# A helical minibinder against nuclear transport factor 2

The target was nuclear transport factor 2 from bdelloid rotifers, a member of a family known for carrying Ran into the nucleus. Its site consisted of a helical face near the N-terminus and the neighboring strands and loops.

Target sequence: MSDFKAIGKAFIDFYYNKFDTGPRDGVAALYEPVNGMMNFNNSDFAKGAQQIAEKLRSLTFQTISHTVSTMDIQPTYDNCILIVVTGALKADNDPPMQFTETFLLRCINNSWLVINNVFRLILHG

Starting binder, 64 residues: MTPEERQRYYEETAKDPEAGERLLEDLLAAYMTARAEGKSQATQDRAEGPFLAMLSVLGKRMQQ

Folding the sequences together gives this model.
């Protein structure tokens, strides 16, 4: 289905634009509000929109920019969309770092929401 | 255009996958432009709503 690719790409572009142009805790509204989960370069995850917003506000960088290198989009059996992104993250004046981020999107009450997100910096030695 | 007329337009446009995708991309671009130009929050919200509505229309079709 070509629709899942169009939906997935548009959602990612929207998500990173909102994240990067700020305030970044605004993306918490894109998560399923009770059980949505975000892992932000950490073994522990935040659960629900309130914890996710608090986690995003706790991050210490002032400016951030995501540059997408690859994006793989698959439909799932339960009408979710699985998205795996790789790219470069530029935070403040730090050197760019490679990252991977996985999104699982579900359409709930006619809104596309993140139910799982896993973000990791890619470290090579 | 009324909200009902706009919804019907999105639904009709989505019947053609290429046209639906183009409309989705155009609505997203309008939102991103409003943010980049520092338009008022009200203007940004007015651009965000149409994008999310079109995303919903495509989501409903995907479920069919």
């Amino acid at each position: 289905m070509s629709d899942f690719k169009a939906i997935g790409k548009a959602f990612i572009d929207f998500y990173y634009n909102k994240f990067d142009t700020g305030p970044r805790d605004g993306v918490a509204a894109l998560y399923e509000p009770v059980n949505g989960m975000m892992n932000f370069n950490n073994s522990d995850f935040a659960k629900g929109a309130q914890q996710i917003a608090e986690k995003l506000r706790s991050l210490t960088f002032q400016t951030i920019s995501h540059t997408v290198s690859t994006m793989d989009i698959q439909p799932t059996y339960d009408n979710c969309i699985l998205i795996v992104v790789t790219g470069a993250l530029k935070a403040d004046n730090d050197p760019p770092m490679q990252f991977t981020e996985t999104f699982l999107l579900r359409c709930i009450n006619n809104s596309w929401l993140v139910i799982n997100n896993v973000f990791r910096l890619i470290l090579h030695g | 255009m009324t909200p009902e007329e706009r919804q019907r337009y999105y639904e009709e446009t989505a019947k053609d996958p290429e046209a639906g995708e183009r409309l989705l991309e155009d609505l997203l671009a309008a939102y991103m432009t409003a943010r980049a130009e520092g338009k008022s929050q009200a203007t940004q919200d007015r651009a965000e709503g149409p994008f999310l509505a079109m995303l919903s229309v495509l989501g409903k079709r995907m479920q069919q």

The binder met this site with its second and third helices. Every structure and every effect on binding described here was computed rather than measured. Each design was built from the best so far, the incumbent, and compared with it.

## R35H and E48M

In the modelled complex, the R35H/E48M variant bound far less favorably than the incumbent, and no reliable pose emerged. On the binder's second helix, Arg35 had hydrogen-bonded to the target's Asn17, Thr21 and Gly22 backbone. On the third, Glu48 had rested against target Phe14 and formed a salt bridge with Lys18. Histidine lacks arginine's reach and methionine lacks a charge, so either could have undone this polar network.

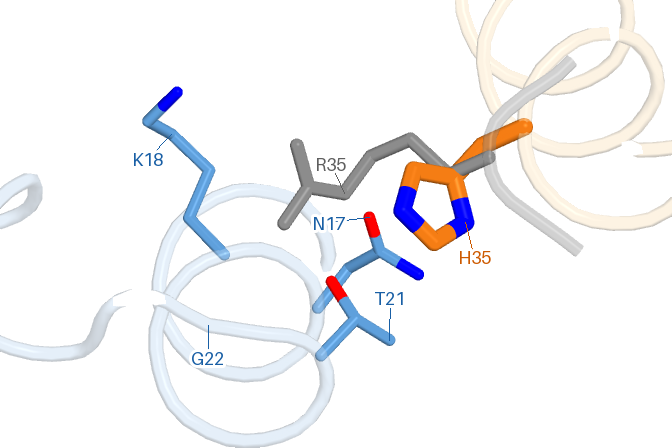
R35H beside target Asn17, Lys18, Thr21 and Gly22, with the old side chain gray, the new one orange and target residues blue. Throughout, dashed lines are the polar contacts of just the one model drawn; a bond that most other predictions lack is treated as absent in the text.

## Y31K and L55G

Following Y31K and L55G, the binder was predicted to bind much more weakly, and its placement became uncertain. Tyr31, on the second helix, had covered target Phe14 and hydrogen-bonded to Lys18, while Leu55, on the third, had lain against Ile7 and Trp112. Lysine plausibly brought repulsion from Lys18, and glycine both removes a nonpolar side chain and tends to loosen helices.

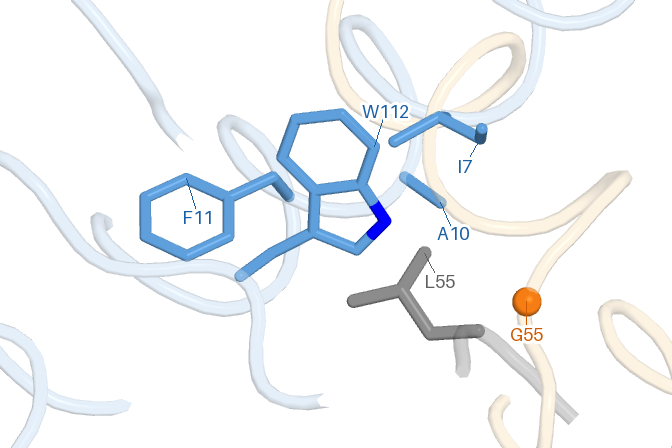
L55G, laid onto the earlier design's pose, with target Ile7, Ala10, Phe11 and Trp112.

## R35S and R61H

For R35S with R61H, expected binding was weaker than the incumbent's. Ser35 kept hydrogen bonds to target Asn17 and Thr21 but lost Gly22, and binder Tyr31 switched its hydrogen bond from Lys18 to Asn17. On the third helix, His61 only grazed target Asp3, where arginine had formed a salt bridge. These losses apparently outweighed any relief from removing a positive charge near Lys18.

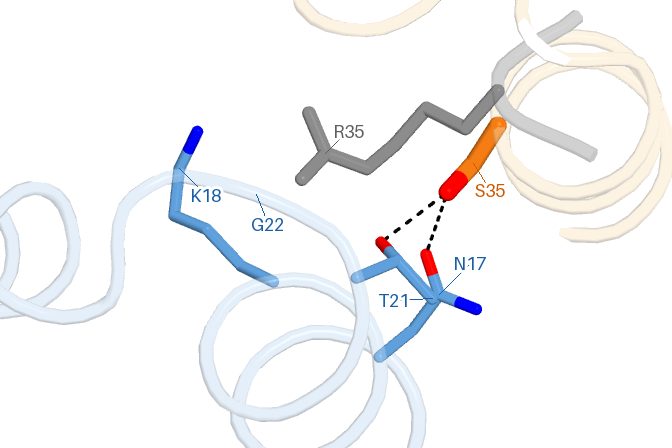
R35S with target Asn17, Lys18, Thr21 and Gly22.

## L28I and M32S

L28I and M32S sent predicted binding sharply down, leaving no dependable pose. Along the second helix, Leu28 had contacted target Ala10 and Phe14, and Met32 had leaned on Asn17. Isoleucine branches close to the backbone and serine is short, so both may have fitted this surface poorly.

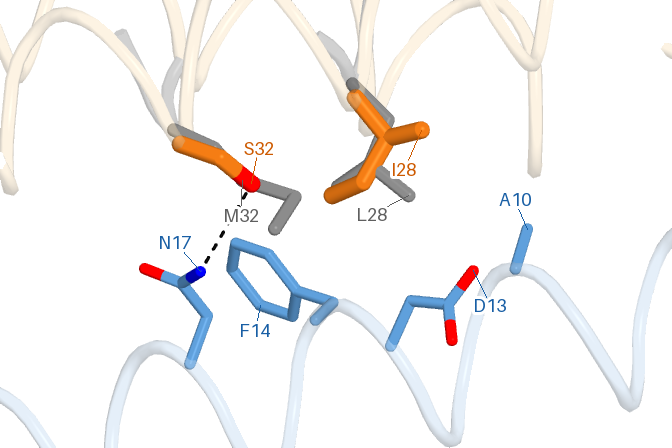
L28I and M32S with target Ala10, Asp13, Phe14 and Asn17.

## K60Q and Q63N

Computed affinity after K60Q and Q63N turned out higher. Near the end of the third helix, Lys60 had merely rested on target Asn110, whereas Gln60 hydrogen-bonded to it. Gln63 had scarcely reached Cys107, whereas Asn63 settled against Asn79 with a hydrogen bond. Amides both donate and accept such bonds, which probably suited these asparagines. The pair was carried forward.

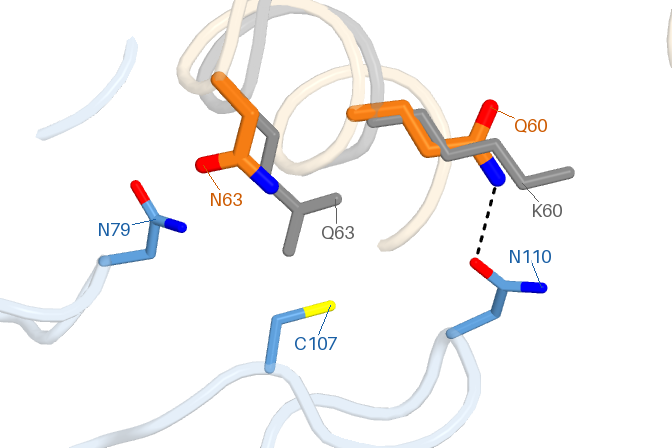
Q63N and K60Q with target Asn79, Cys107 and Asn110.

## E21H and F51Y

Modelled with the target, the E21H/F51Y variant bound far less favorably than the incumbent. His21, on the second helix, kept glutamate's contacts with target Met1 and Ala6 and added a hydrogen bond to Asp3. Tyr51, on the third, kept phenylalanine's contacts with Ala10 and Phe14 and added one to the Ala10 backbone. The contacts did not explain the decline, although burying a hydroxyl in a nonpolar patch can be costly.

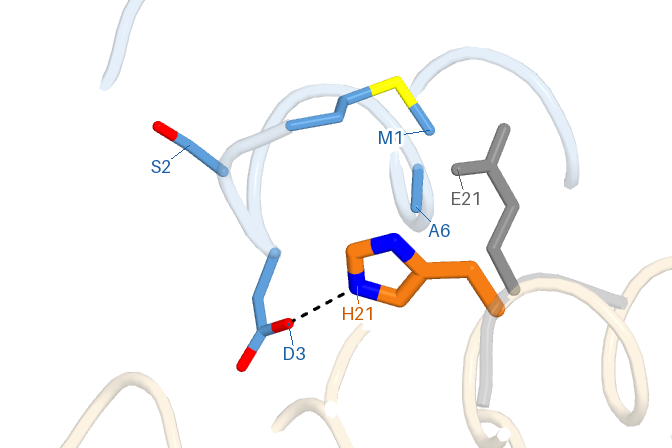
E21H with target Met1, Ser2, Asp3 and Ala6.

## Y31Q

Following Y31Q, the binder was predicted to bind more weakly. Gln31 still touched target Phe14 but lost tyrosine's hydrogen bond to Lys18, and binder Arg35 lost its own to Asn17 while coming to rest on Lys18. This lone swap suggested that tyrosine's broad ring and distant hydroxyl suited a spot between an aromatic residue and a charged one.

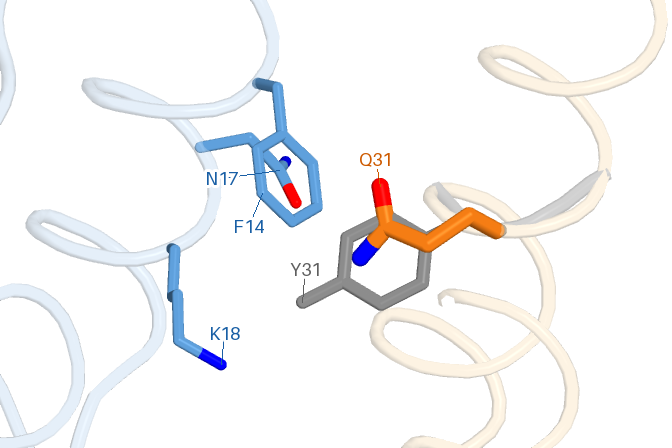
Y31Q with target Phe14, Asn17 and Lys18.

## M32H and L58R

For M32H with L58R, expected binding was much weaker than the incumbent's, with no trustworthy pose. Met32 had lain along target Asn17, and Leu58, on the third helix, against Ile7. A charge beside that nonpolar isoleucine was a plausible cause, though exchanging flexible methionine for a rigid ring could also have mattered.

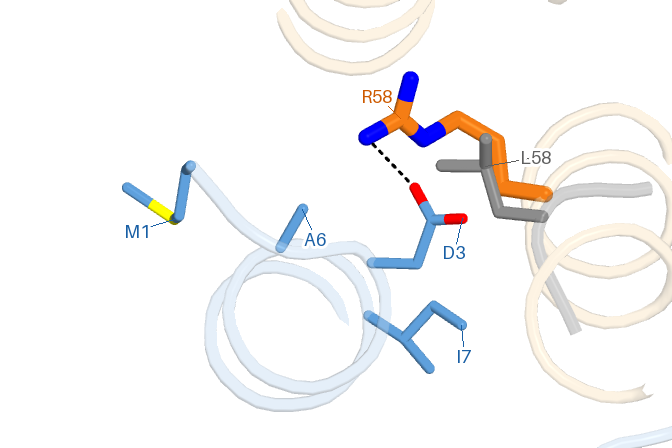
L58R with target Met1, Asp3, Ala6 and Ile7.

## E21L and L28F

E21L and L28F brought predicted binding steeply down, and the binder could not be placed with confidence. Glu21 had sat at the rim by target Met1 and Ala6, while Leu28 had occupied the center over Ala10 and Phe14. A phenyl ring may have been too bulky there, but the two swaps were not separated.

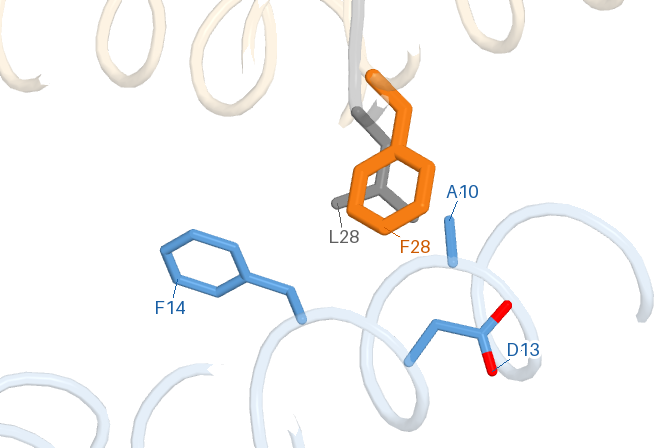
L28F with target Ala10, Asp13 and Phe14.

## L24W

Computed affinity after L24W was far lower, and the pose was unresolved. Leu24, on the second helix, had fitted against target Ala6 and Ala10. Alanines let a neighboring helix approach closely, so tryptophan's large double ring probably held the two apart.

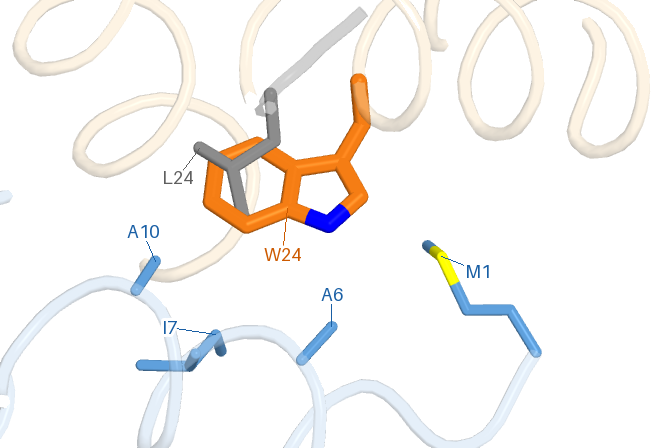
L24W with target Met1, Ala6, Ile7 and Ala10.

## M62L

In the model, the M62L variant bound about as favorably as the incumbent. Near the end of the third helix, Leu62 retained methionine's contacts with target Phe4, Ile81 and Trp112, losing only Asn79. This hydrophobic pocket seemed to accept either side chain, and Met62 stayed.

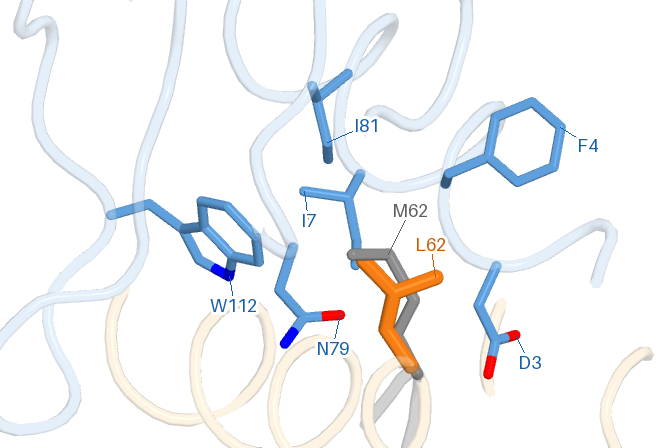
M62L with target Asp3, Phe4, Ile7, Asn79, Ile81 and Trp112.

## E21R and N63M

Following E21R and N63M, the binder was predicted to bind more strongly. Arg21 touched target Met1 and Ala6, as glutamate had. Met63 gave up the hydrogen bond to Asn79 but lay against both that residue and Cys107. Its longer, nonpolar chain may have more than repaid the lost bond, though the charge reversal at position 21 could have contributed. Both swaps joined the incumbent.

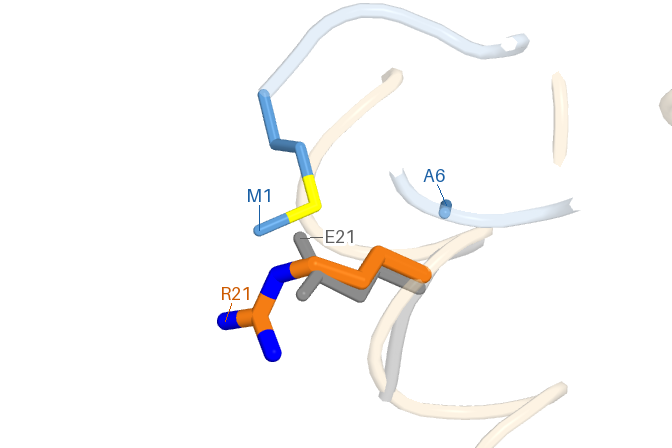
E21R with target Met1 and Ala6.

## L24I and E48S

For L24I with E48S, expected binding was far weaker than the incumbent's. Ile24 kept target Ala10 but lost Ala6, and Ser48 kept Phe14 but lost the salt bridge to Lys18. Binder Tyr31 also released Lys18, Leu28 left Ala10, and both Leu28 and Met32 met Asp13. The second helix appeared to have shifted, with Lys18 deprived of its polar partners.

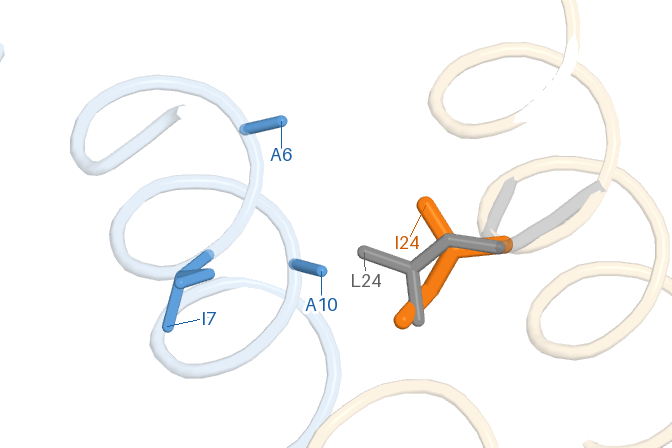
L24I with target Ala6, Ile7 and Ala10.

## L55I and M63S

L55I and M63S pushed predicted binding far down. Ile55 preserved leucine's contacts with target Ile7 and Trp112, including a backbone hydrogen bond to the latter, and added Phe11. Ser63, however, lost Cys107 and hardly reached Asn79, which binder Met62 also left. Poorer coverage of the strands was a likely cause, although isoleucine's weaker preference for helices may have added to it.

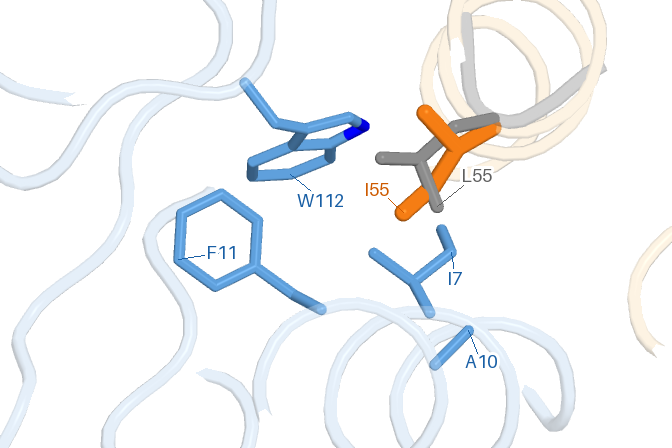
L55I with target Ile7, Ala10, Phe11 and Trp112.

## P50D

Computed affinity after P50D came out higher. Neither proline nor aspartate at this third-helix position made lasting contact with the target, and the only new contact was between binder Met32 and target Asp13. The benefit was presumably indirect: proline lacks a backbone NH, and replacing it may have regularized the helix bearing Glu48, Phe51 and Leu52. The swap was kept.

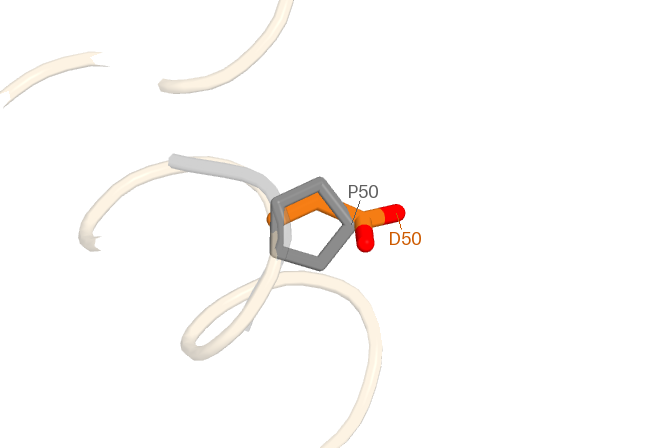
P50D, with no target residue close enough to be drawn.

## R21L and S56G

In the modelled complex, the R21L/S56G variant bound about as favorably as the incumbent. Leu21 kept target Ala6 and added Met1, while Gly56, on the third helix, lost serine's hydrogen bond to the Asn110 backbone. Binder Leu55 gained contact with Phe11, and Met62 with Asp3. Gains and losses may have cancelled, and neither swap was kept.

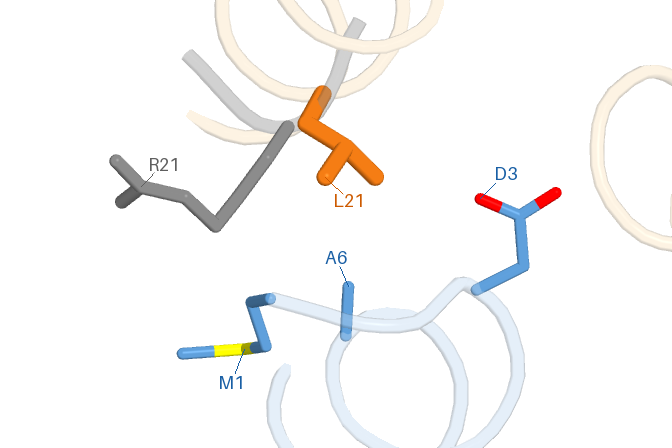
R21L with target Met1, Asp3 and Ala6.

## The resulting binder

The best design overall combined E21R, P50D, K60Q and Q63M, the last reached by way of asparagine. It was predicted to bind far better than the starting binder, with a confidently modelled interface.

Final sequence: MTPEERQRYYEETAKDPEAGRRLLEDLLAAYMTARAEGKSQATQDRAEGDFLAMLSVLGQRMMQ

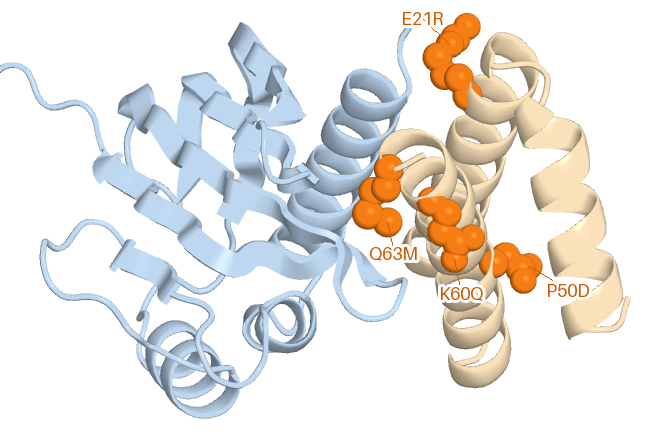
The final complex, with the target pale blue, the binder pale orange and side chains that differ from the start as orange spheres.

## What the target wanted

The predictions favored a closely fitted nonpolar core. Binder Leu24, Leu28, Phe51 and Leu52 covered target Ala10 and Phe14, Leu55 and Leu58 met Ile7, and either methionine or leucine at position 62 served the pocket of Phe4, Ile81 and Trp112.

Around that core they favored tyrosine at binder position 31 over target Phe14, methionine at 32 along Asn17, arginine at 35 reaching Thr21 and Gly22, and glutamate at 48 opposite Lys18. At the other end, glutamine at 60 suited Asn110 and methionine at 63 covered Asn79 and Cys107. Position 21 appeared tolerant of arginine or leucine, and aspartate was preferred to proline at 50.

The clearest things to avoid, each shown by a single swap, were tryptophan at 24 and glutamine in place of Tyr31. Paired swaps argued more tentatively against putting charge, glycine, extra bulk or isoleucine's branching into the core, and against removing the acid facing Lys18.